The target is an HTH domain-containing protein from Eubacteriales, possibly a single domain of it.

Target sequence: MRELNIINDLIEANGYLTIEYFIDKYSVSKRTLQNDFSYLTNISLEKGFILMKKRGKGYLIEITNEEKLKSFIKDLNRMDSKPKVTVENISAYIALKESYITIEEIVEEFNSSKSLINKFKVDVDNYLKEYNLTVERKAHYGVKINEALEKRKDLITNLYLKENEVIRKYINKIIGQEFTYIKKH

Starting binder sequence: QLIKIIKELIKEFKKLLKKIAENSGGSPEEIKEILDAVIMIFLAKLMEAVKNSDDFSPDEKYEIIQILIEEIFKFHKIMKEAKKKEKKKEKKKQ

A model of the two together, with the target as the first chain:
């Protein structure tokens, strides 16, 4: 997430960074970065920081509330992080789905490649087999666990207790919906 | 024994939320959607509290969390169907 990267760069610099620094680092237009900085400025005080702009020098971050800023950074990391390509994470992602998922969907979720995801195919099937779960693969439809969700409960419980990042992300999405529903009603 | 107590607490919480929602007004469909969302959020938060608690053995945590996961999946399915219905109604109005 570009917003998170901008904040981290400003904190680490402990000084001014020019807009040209960010253009070069992130390969985006000046207009795109101006929009990012406008957005960040608008929310900054609420999130525990201030962006200061100095003509010819660029942007400087000043922390006004460390606890609010840490919470905001934590929330951004949760929203943007892609899970590591592991047997457990791929298995968890498949296990949370009731229908076929394509290899393209897995590649996108993991920010990976078809070649790398395909390398885990046998290990994923063997891992799921230890939980008495079988995998069906169909051309054009992708992959699915044959067994219903109630038969997956041991797998999902074990992964939850191990702090598996795919399961964690799912639970955090559920909890994060609290503000949306409360505000609407 | 512990599983029975947890199941009974979930049942009583759902009953309490139903009473509160009935007194708040709104359409029956809106009330049901809110109840299902709040119950799902409650189950997820309760599961986190159980995992982080010092008051439960590892075996107790496993059993309770497994029940809560099963309940979360029930409401996740119901919420998906309700959201699809609500989106169709909004498109029809436009």
């Amino acid at each position: 997430m570009r917003e998170l990267n901008i904040i981290n760069d400003l904190i680490e610099a402990n000084g001014y960074l020019t807009i040209e620094y960010f253009i070069d680092k992130y390969s985006v237009s000046k207009r795109t970065l101006q929009n990012d900085f406008s957005y960040l400025t608008n929310i900054s005080l609420e999130k525990g920081f201030i962006l200061m702009k100095k003509r010819g020098k660029g942007y400087l971050i000043e922390i006004t509330n460390e606890e609010k800023l840490k919470s905001f950074i934590k929330d951004l990391n949760r929203m943007d992080s892609k899970p590591k390509v592991t047997v457990e994470n791929i298995s968890a992602y498949i296990a949370l789905k009731e229908s076929y998922i394509t290899i393209e969907e897995i590649v996108e979720e993991f920010n990976s490649s078809k070649s790398l995801i395909n390398k885990f195919k046998v290990d994923v099937d063997n891992y799921l087999k230890e939980y008495n779960l079988t995998v069906e693969r169909k051309a054009h439809y992708g992959v699915k666990i044959n067994e219903a969700l109630e038969k997956r409960k041991d797998l999902i419980t074990n992964l939850y207790l191990k702090e598996n990042e795919v399961i964690r992300k799912y639970i955090n999405k559920i909890i994060g919906q609290e503000f949306t529903y409360i505000k609407k009603h | 024994q512990l599983i029975k107590i947890i199941k009974e607490l979930i049942k009583e919480f759902k009953k309490l939320l139903k009473k509160i929602a009935e007194n708040s007004g709104g359409s029956p469909e809106e009330i049901k959607e809110i109840l299902d969302a709040v119950i799902m959020i409650f189950l997820a938060k309760l599961m986190e509290a159980v995992k982080n608690s010092d008051d439960f053995s590892p075996d107790e945590k496993y059993e309770i969390i497994q029940i809560l996961i099963e309940e979360i999946f029930k409401f996740h399915k119901i919420m998906k169907e309700a959201k699809k219905k609500e989106k169709k109604k909004e498109k029809k109005k436009q």

All structures and binding effects here are computed, and only experiments could confirm them.

The first variant swaps binder isoleucine 41 to asparagine and alanine 44 to arginine. Predicted binding is reduced. Residue 41 moves from target Glu178 to Phe179, Arg44 still lies against target Ile175, and the binder shifts. A long, charged side chain may fit poorly where a methyl group met a hydrophobic surface, though either swap could be responsible. The starting design remains the parent.

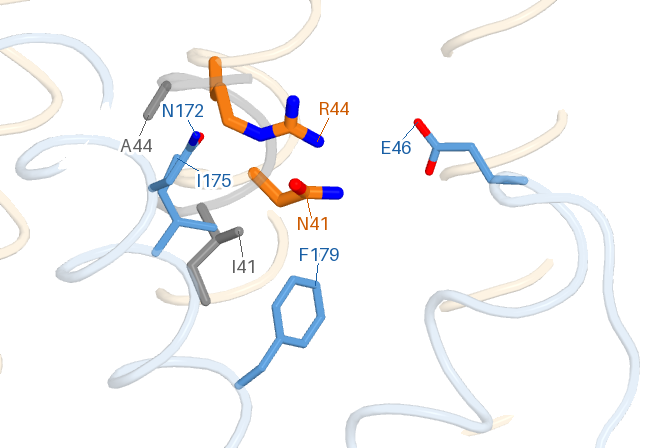
Positions 41 and 44 near target Ile175 and Phe179, with the old binder overlaid on the new pose, old side chains gray, new ones orange and target residues blue. Each close-up shows one of several predicted models, with close polar atoms joined by dashes; the description keeps to bonds found in a majority of the models.

Swapping glutamate 48 to leucine and methionine 79 to phenylalanine leaves predicted binding about the same. Leu48 gives up glutamate's hydrogen bonding to target Tyr160 and salt bridge to Arg168, while residue 79 only grazes target Tyr181 in either form. Those polar links may add little, since they compete with water. The parent stays.

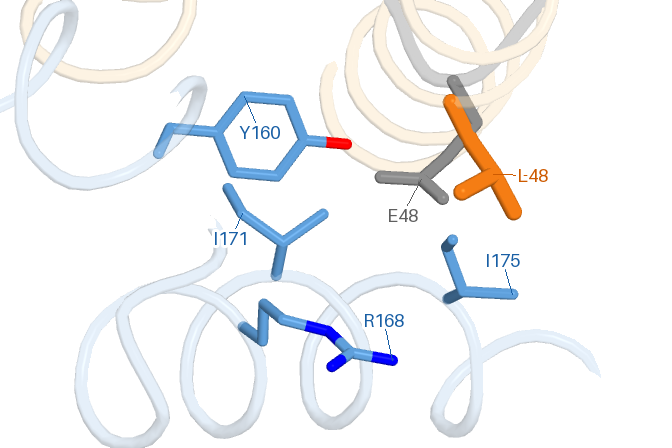
Glutamate 48 to leucine, beside target Tyr160, Arg168, Ile171 and Ile175.

Next come isoleucine 34 to valine and methionine 47 to tyrosine, which are predicted to weaken binding greatly. The shorter Val34 no longer reaches target His185. Tyr47 keeps target Tyr160 but loses Ile171, and the binder sits differently. A rigid ring may not fit where flexible methionine did, although the two effects cannot be separated. Both swaps are dropped.

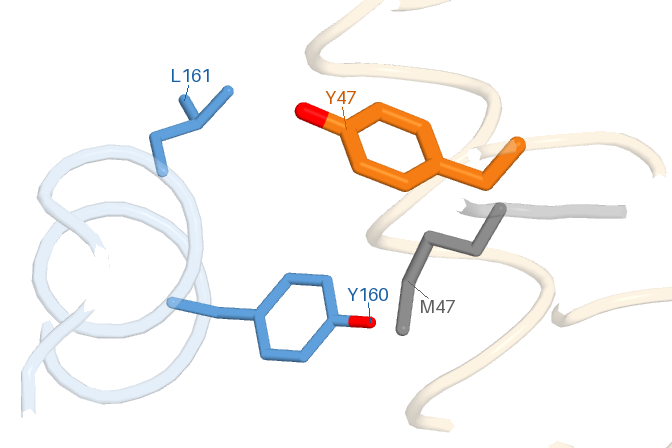
Methionine 47 to tyrosine near target Tyr160 and Leu161, with the old binder overlaid on the new pose.

With methionine 40 to isoleucine and tyrosine 62 to phenylalanine, predicted binding is improved. Residue 40 trades target Ile174 for Glu178. Phe62 loses the hydroxyl's hydrogen bond to target Asp154 but packs against that residue, as well as Thr157 and Leu161. Nonpolar packing may suit this spot better than a hydroxyl that must shed water, but neither swap is tested alone. This variant becomes the parent.

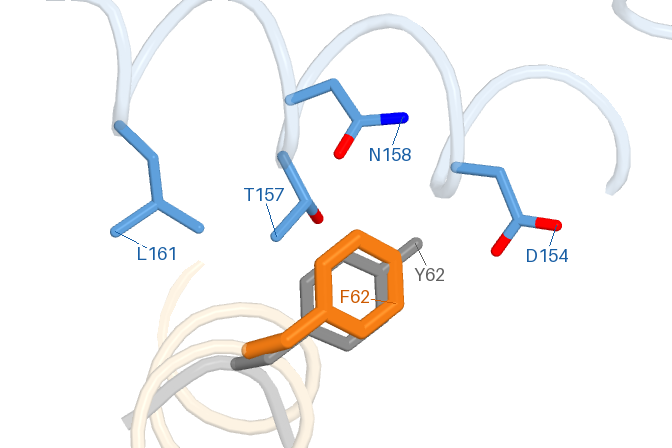
Tyrosine 62 to phenylalanine, among target Asp154, Thr157, Asn158 and Leu161.

Glutamate 60 to glutamine with glutamine 66 to alanine makes little difference to predicted binding. Residue 60 has no lasting contact with the target either way. Ala66 keeps target Thr157 but loses hydrogen bonds to Asp154 and the Lys153 backbone, which therefore seem dispensable. The parent is kept.

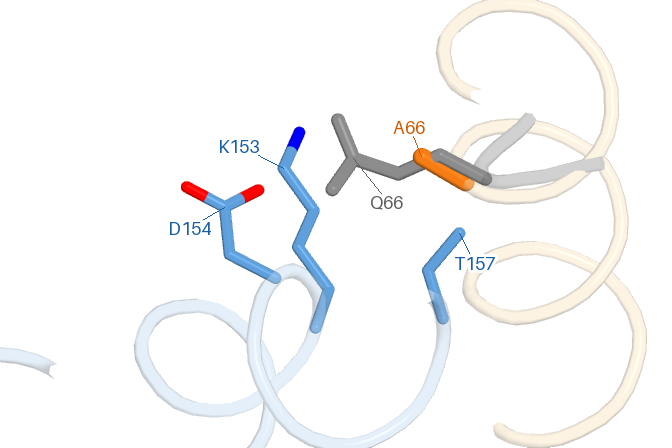
Glutamine 66 to alanine, facing target Lys153, Asp154 and Thr157.

Another variant pairs isoleucine 39 to methionine with glutamine 66 to alanine. Predicted binding is essentially unchanged. Residue 39 stays clear of the target, and Ala66 again touches only target Thr157. Binder Lys80 picks up a salt bridge to target Glu98, with no evident net benefit. Neither swap is retained.

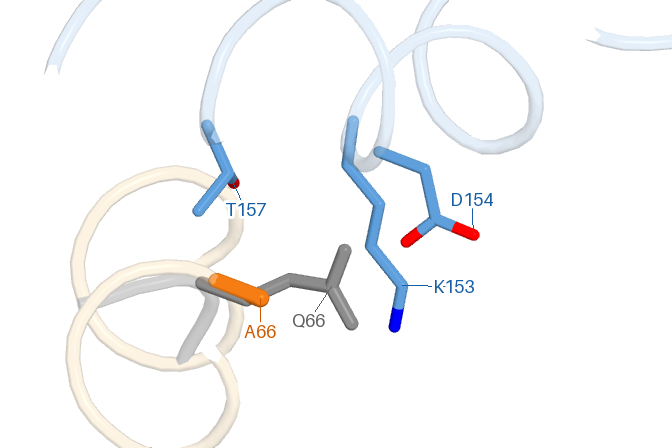
Glutamine 66 to alanine, with target Lys153, Asp154 and Thr157.

Changing isoleucine 40 to leucine and isoleucine 69 to tyrosine is predicted to diminish binding. Leu40 keeps target Glu178 and adds Ile174. Tyr69 holds on to target Ile156 but leaves Thr157 and Tyr160 for Leu149, while binder Phe73 loses target Leu96, Ile156 and Tyr170. The larger ring plausibly crowds its neighbor out of this hydrophobic patch. The parent stands.

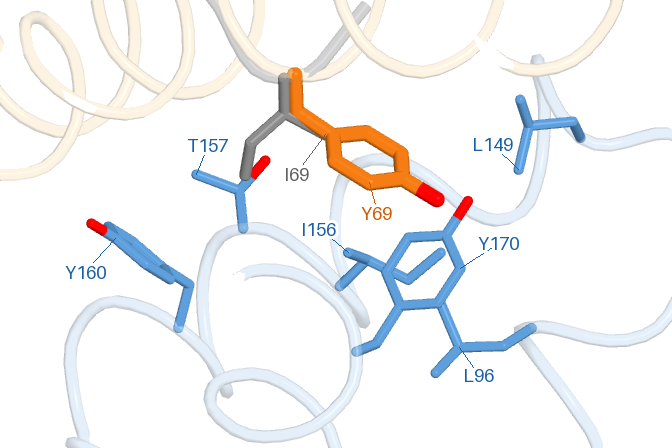
Isoleucine 69 to tyrosine, amid target Leu96, Leu149, Ile156, Thr157, Tyr160 and Tyr170.

For isoleucine 65 to valine with methionine 79 to glutamine, predicted binding holds roughly steady. Val65 covers the same target Thr157, Tyr160 and Leu161 despite being a carbon smaller. Met79 rested on target Glu178 and Tyr181, whereas Gln79 only brushes Glu178, so that packing appears to matter little. The variant is set aside.

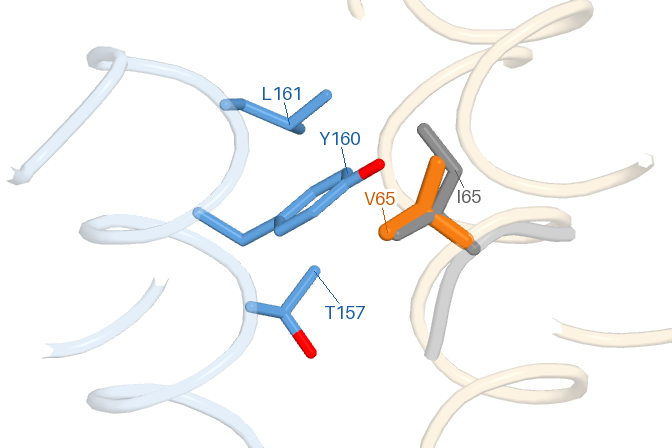
Isoleucine 65 to valine, against target Thr157, Tyr160 and Leu161.

Combining isoleucine 65 to valine with isoleucine 72 to phenylalanine is predicted to boost binding. Val65 again keeps its partners. Ile72 hardly reached target Ile174, but Phe72 settles against both Ile171 and Ile174, while binder Met47 leaves Ile171. Since Val65 brought no gain in the previous pairing, the ring covering these hydrophobic side chains is the likelier cause. Both swaps enter the new parent.

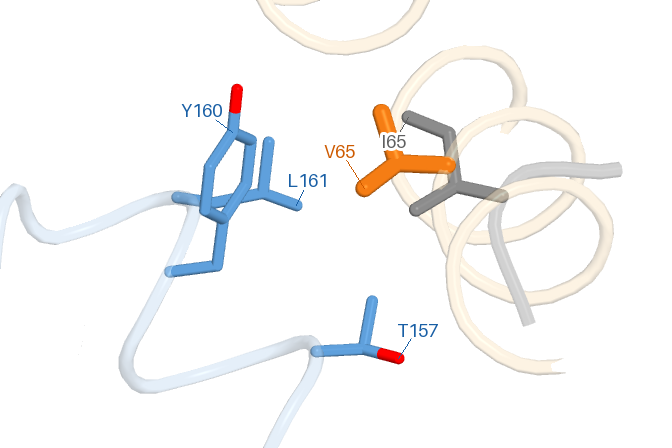
Isoleucine 65 to valine, alongside target Thr157, Tyr160 and Leu161.

After swapping lysine 14 to arginine and phenylalanine 73 to leucine, predicted binding is about unchanged. Residue 14 lies away from the interface. Leu73 keeps target Leu149 but lets go of Leu96, Ile156 and Tyr170. The contacts do not explain why this costs so little. The parent carries on.

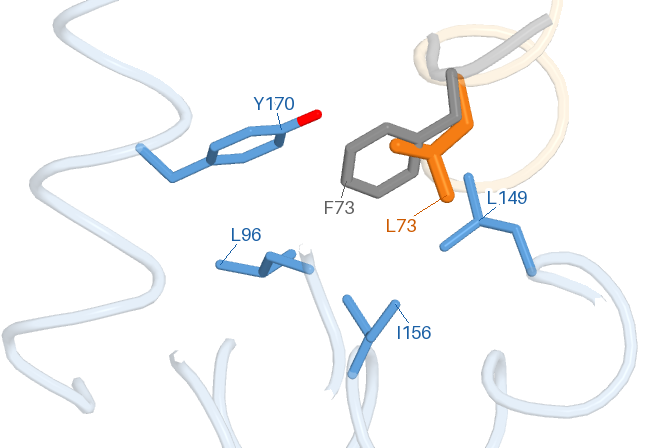
Phenylalanine 73 to leucine, near target Leu96, Leu149, Ile156 and Tyr170.

Glutamate 33 to isoleucine and alanine 37 to serine together leave predicted binding at a similar level. Ile33 still lies on target Tyr181 but cannot hydrogen-bond to it. Ser37 keeps alanine's packing on target Glu178 and Ile182 and adds a hydrogen bond to Glu178. The polar loss and gain may offset each other. Neither swap is adopted.

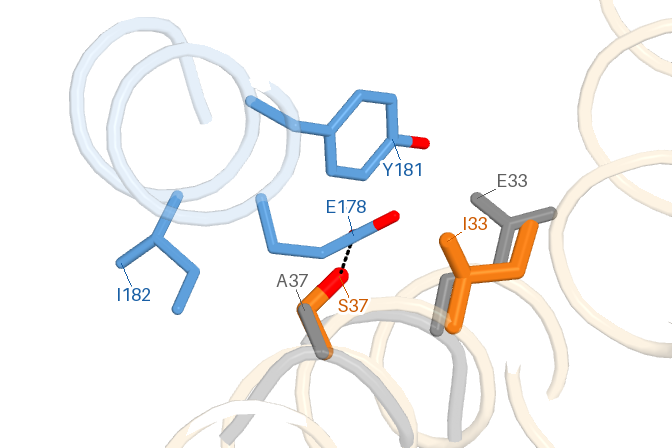
Glutamate 33 to isoleucine and alanine 37 to serine, by target Glu178, Tyr181 and Ile182.

The following variant takes phenylalanine 72 to alanine and phenylalanine 73 to methionine, and is predicted to weaken binding. Ala72 cannot reach target Ile171 or Ile174, and Met73 retains only target Leu149. Leu73 gave up the same contacts without apparent cost, so losing the ring at 72 probably matters more. The parent keeps both phenylalanines.

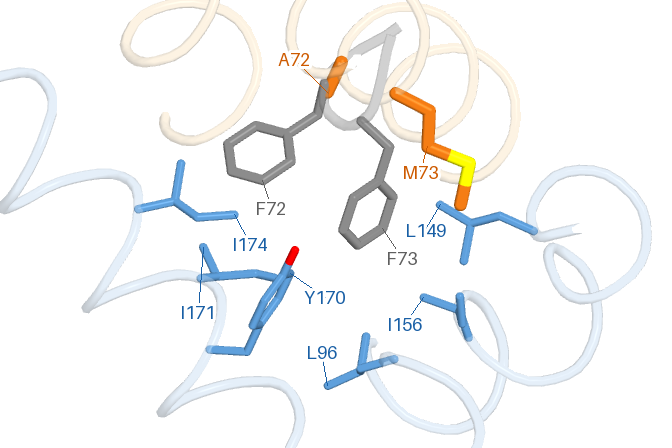
Phenylalanine 72 to alanine and phenylalanine 73 to methionine, with target Leu149, Ile156, Ile171 and Ile174.

When lysine 51 to leucine accompanies phenylalanine 73 to leucine, predicted binding is sharply reduced. Leu51 still touches target Tyr160 but loses Leu161 and the salt bridge to Glu163. Leu73 retains target Leu149 and Ile156, and binder Ile34 and Ile41 slip off target His185 and Glu178, respectively. As Leu73 was tolerated earlier, the likely cause is losing lysine, whose long stem and positive tip suit this site even with target Arg168 nearby. The variant is discarded.

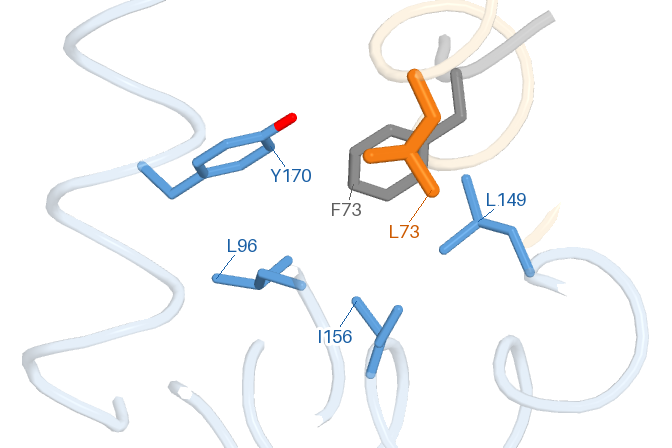
Phenylalanine 73 to leucine, beside target Leu96, Leu149, Ile156 and Tyr170.

Swapping isoleucine 34 to histidine and valine 65 to leucine has no clear effect on predicted binding. His34 stays on target His185, hydrogen-bonds to its backbone and adds Tyr181. Leu65 keeps target Tyr160 and Leu161 but loses Thr157. Both positions seem to allow some variety, and the parent remains.

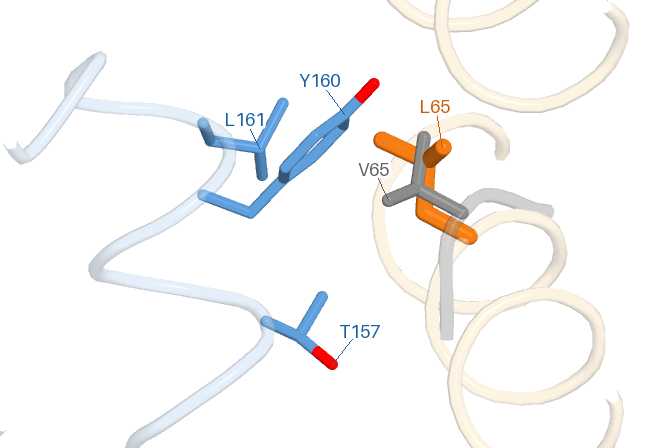
Valine 65 to leucine, next to target Thr157, Tyr160 and Leu161.

With glutamine 66 to alanine and lysine 83 to tyrosine, predicted binding is again about level. Ala66 loses target Lys153 and Asp154. Tyr83 stays against target Tyr181 and replaces the salt bridge to Glu178 with hydrogen bonds to that residue and the Gln177 backbone, apparently an even trade. The swaps are not carried forward.

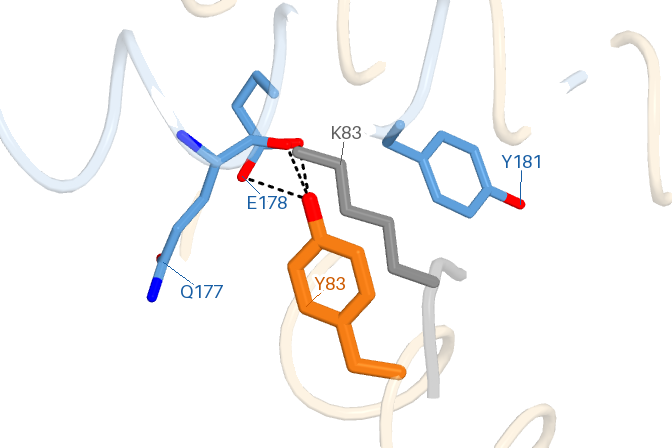
Lysine 83 to tyrosine, facing target Gln177, Glu178 and Tyr181.

Isoleucine 34 to leucine with phenylalanine 73 to leucine leaves predicted binding much as it is. Leu34 extends from target His185 to Tyr181 and Ile182, while Leu73 keeps only target Leu149. Packing gained at one site may balance packing lost at the other, or both may be minor. The parent is retained.

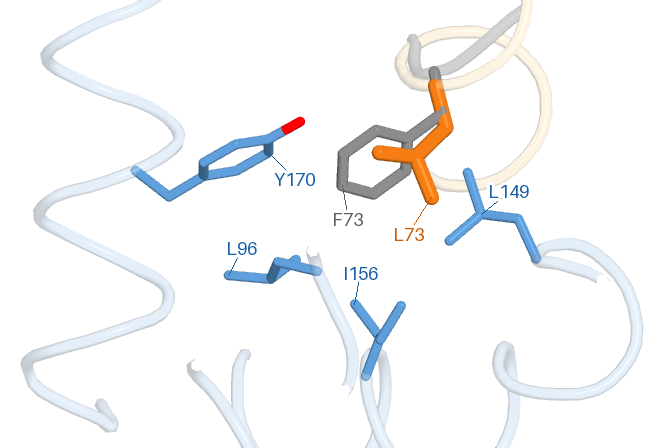
Phenylalanine 73 to leucine, with target Leu96, Leu149, Ile156 and Tyr170.

The best design carries Ile40, Phe62, Val65 and Phe72. It is predicted to bind more strongly than the start, through a confidently modelled interface on its second and third helices.

Final binder sequence: QLIKIIKELIKEFKKLLKKIAENSGGSPEEIKEILDAVIIIFLAKLMEAVKNSDDFSPDEKFEIVQILIEEFFKFHKIMKEAKKKEKKKEKKKQ

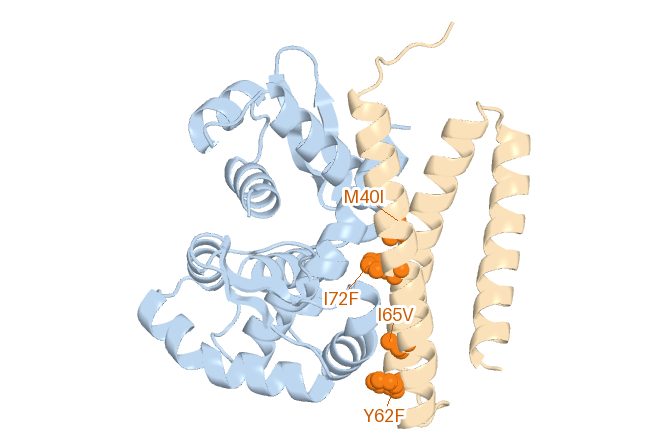
The final complex, with the target pale blue, the binder pale orange and side chains that differ from the start as orange spheres.

The predictions favor hydrophobic side chains sized to their sites, though paired swaps make each assignment an inference. The binder does best with phenylalanine at 72 over target Ile171 and Ile174, phenylalanine at 62 along target Thr157 and Leu161, and isoleucine at 40 against target Glu178. An aliphatic residue at 65, with Ile69 and Met47, covers the area around target Tyr160. Lys51, paired with target Glu163, appears to be the charge most worth keeping, while polar contacts from binder 48, 66 and 83 look replaceable. Position 73 accepts phenylalanine or leucine, and 34 accepts isoleucine, leucine or histidine.

The swaps to avoid are those found in variants with weaker predicted binding, chiefly tyrosine at 47 or 69, leucine at 51, alanine at 72, valine at 34, and asparagine at 41 with arginine at 44.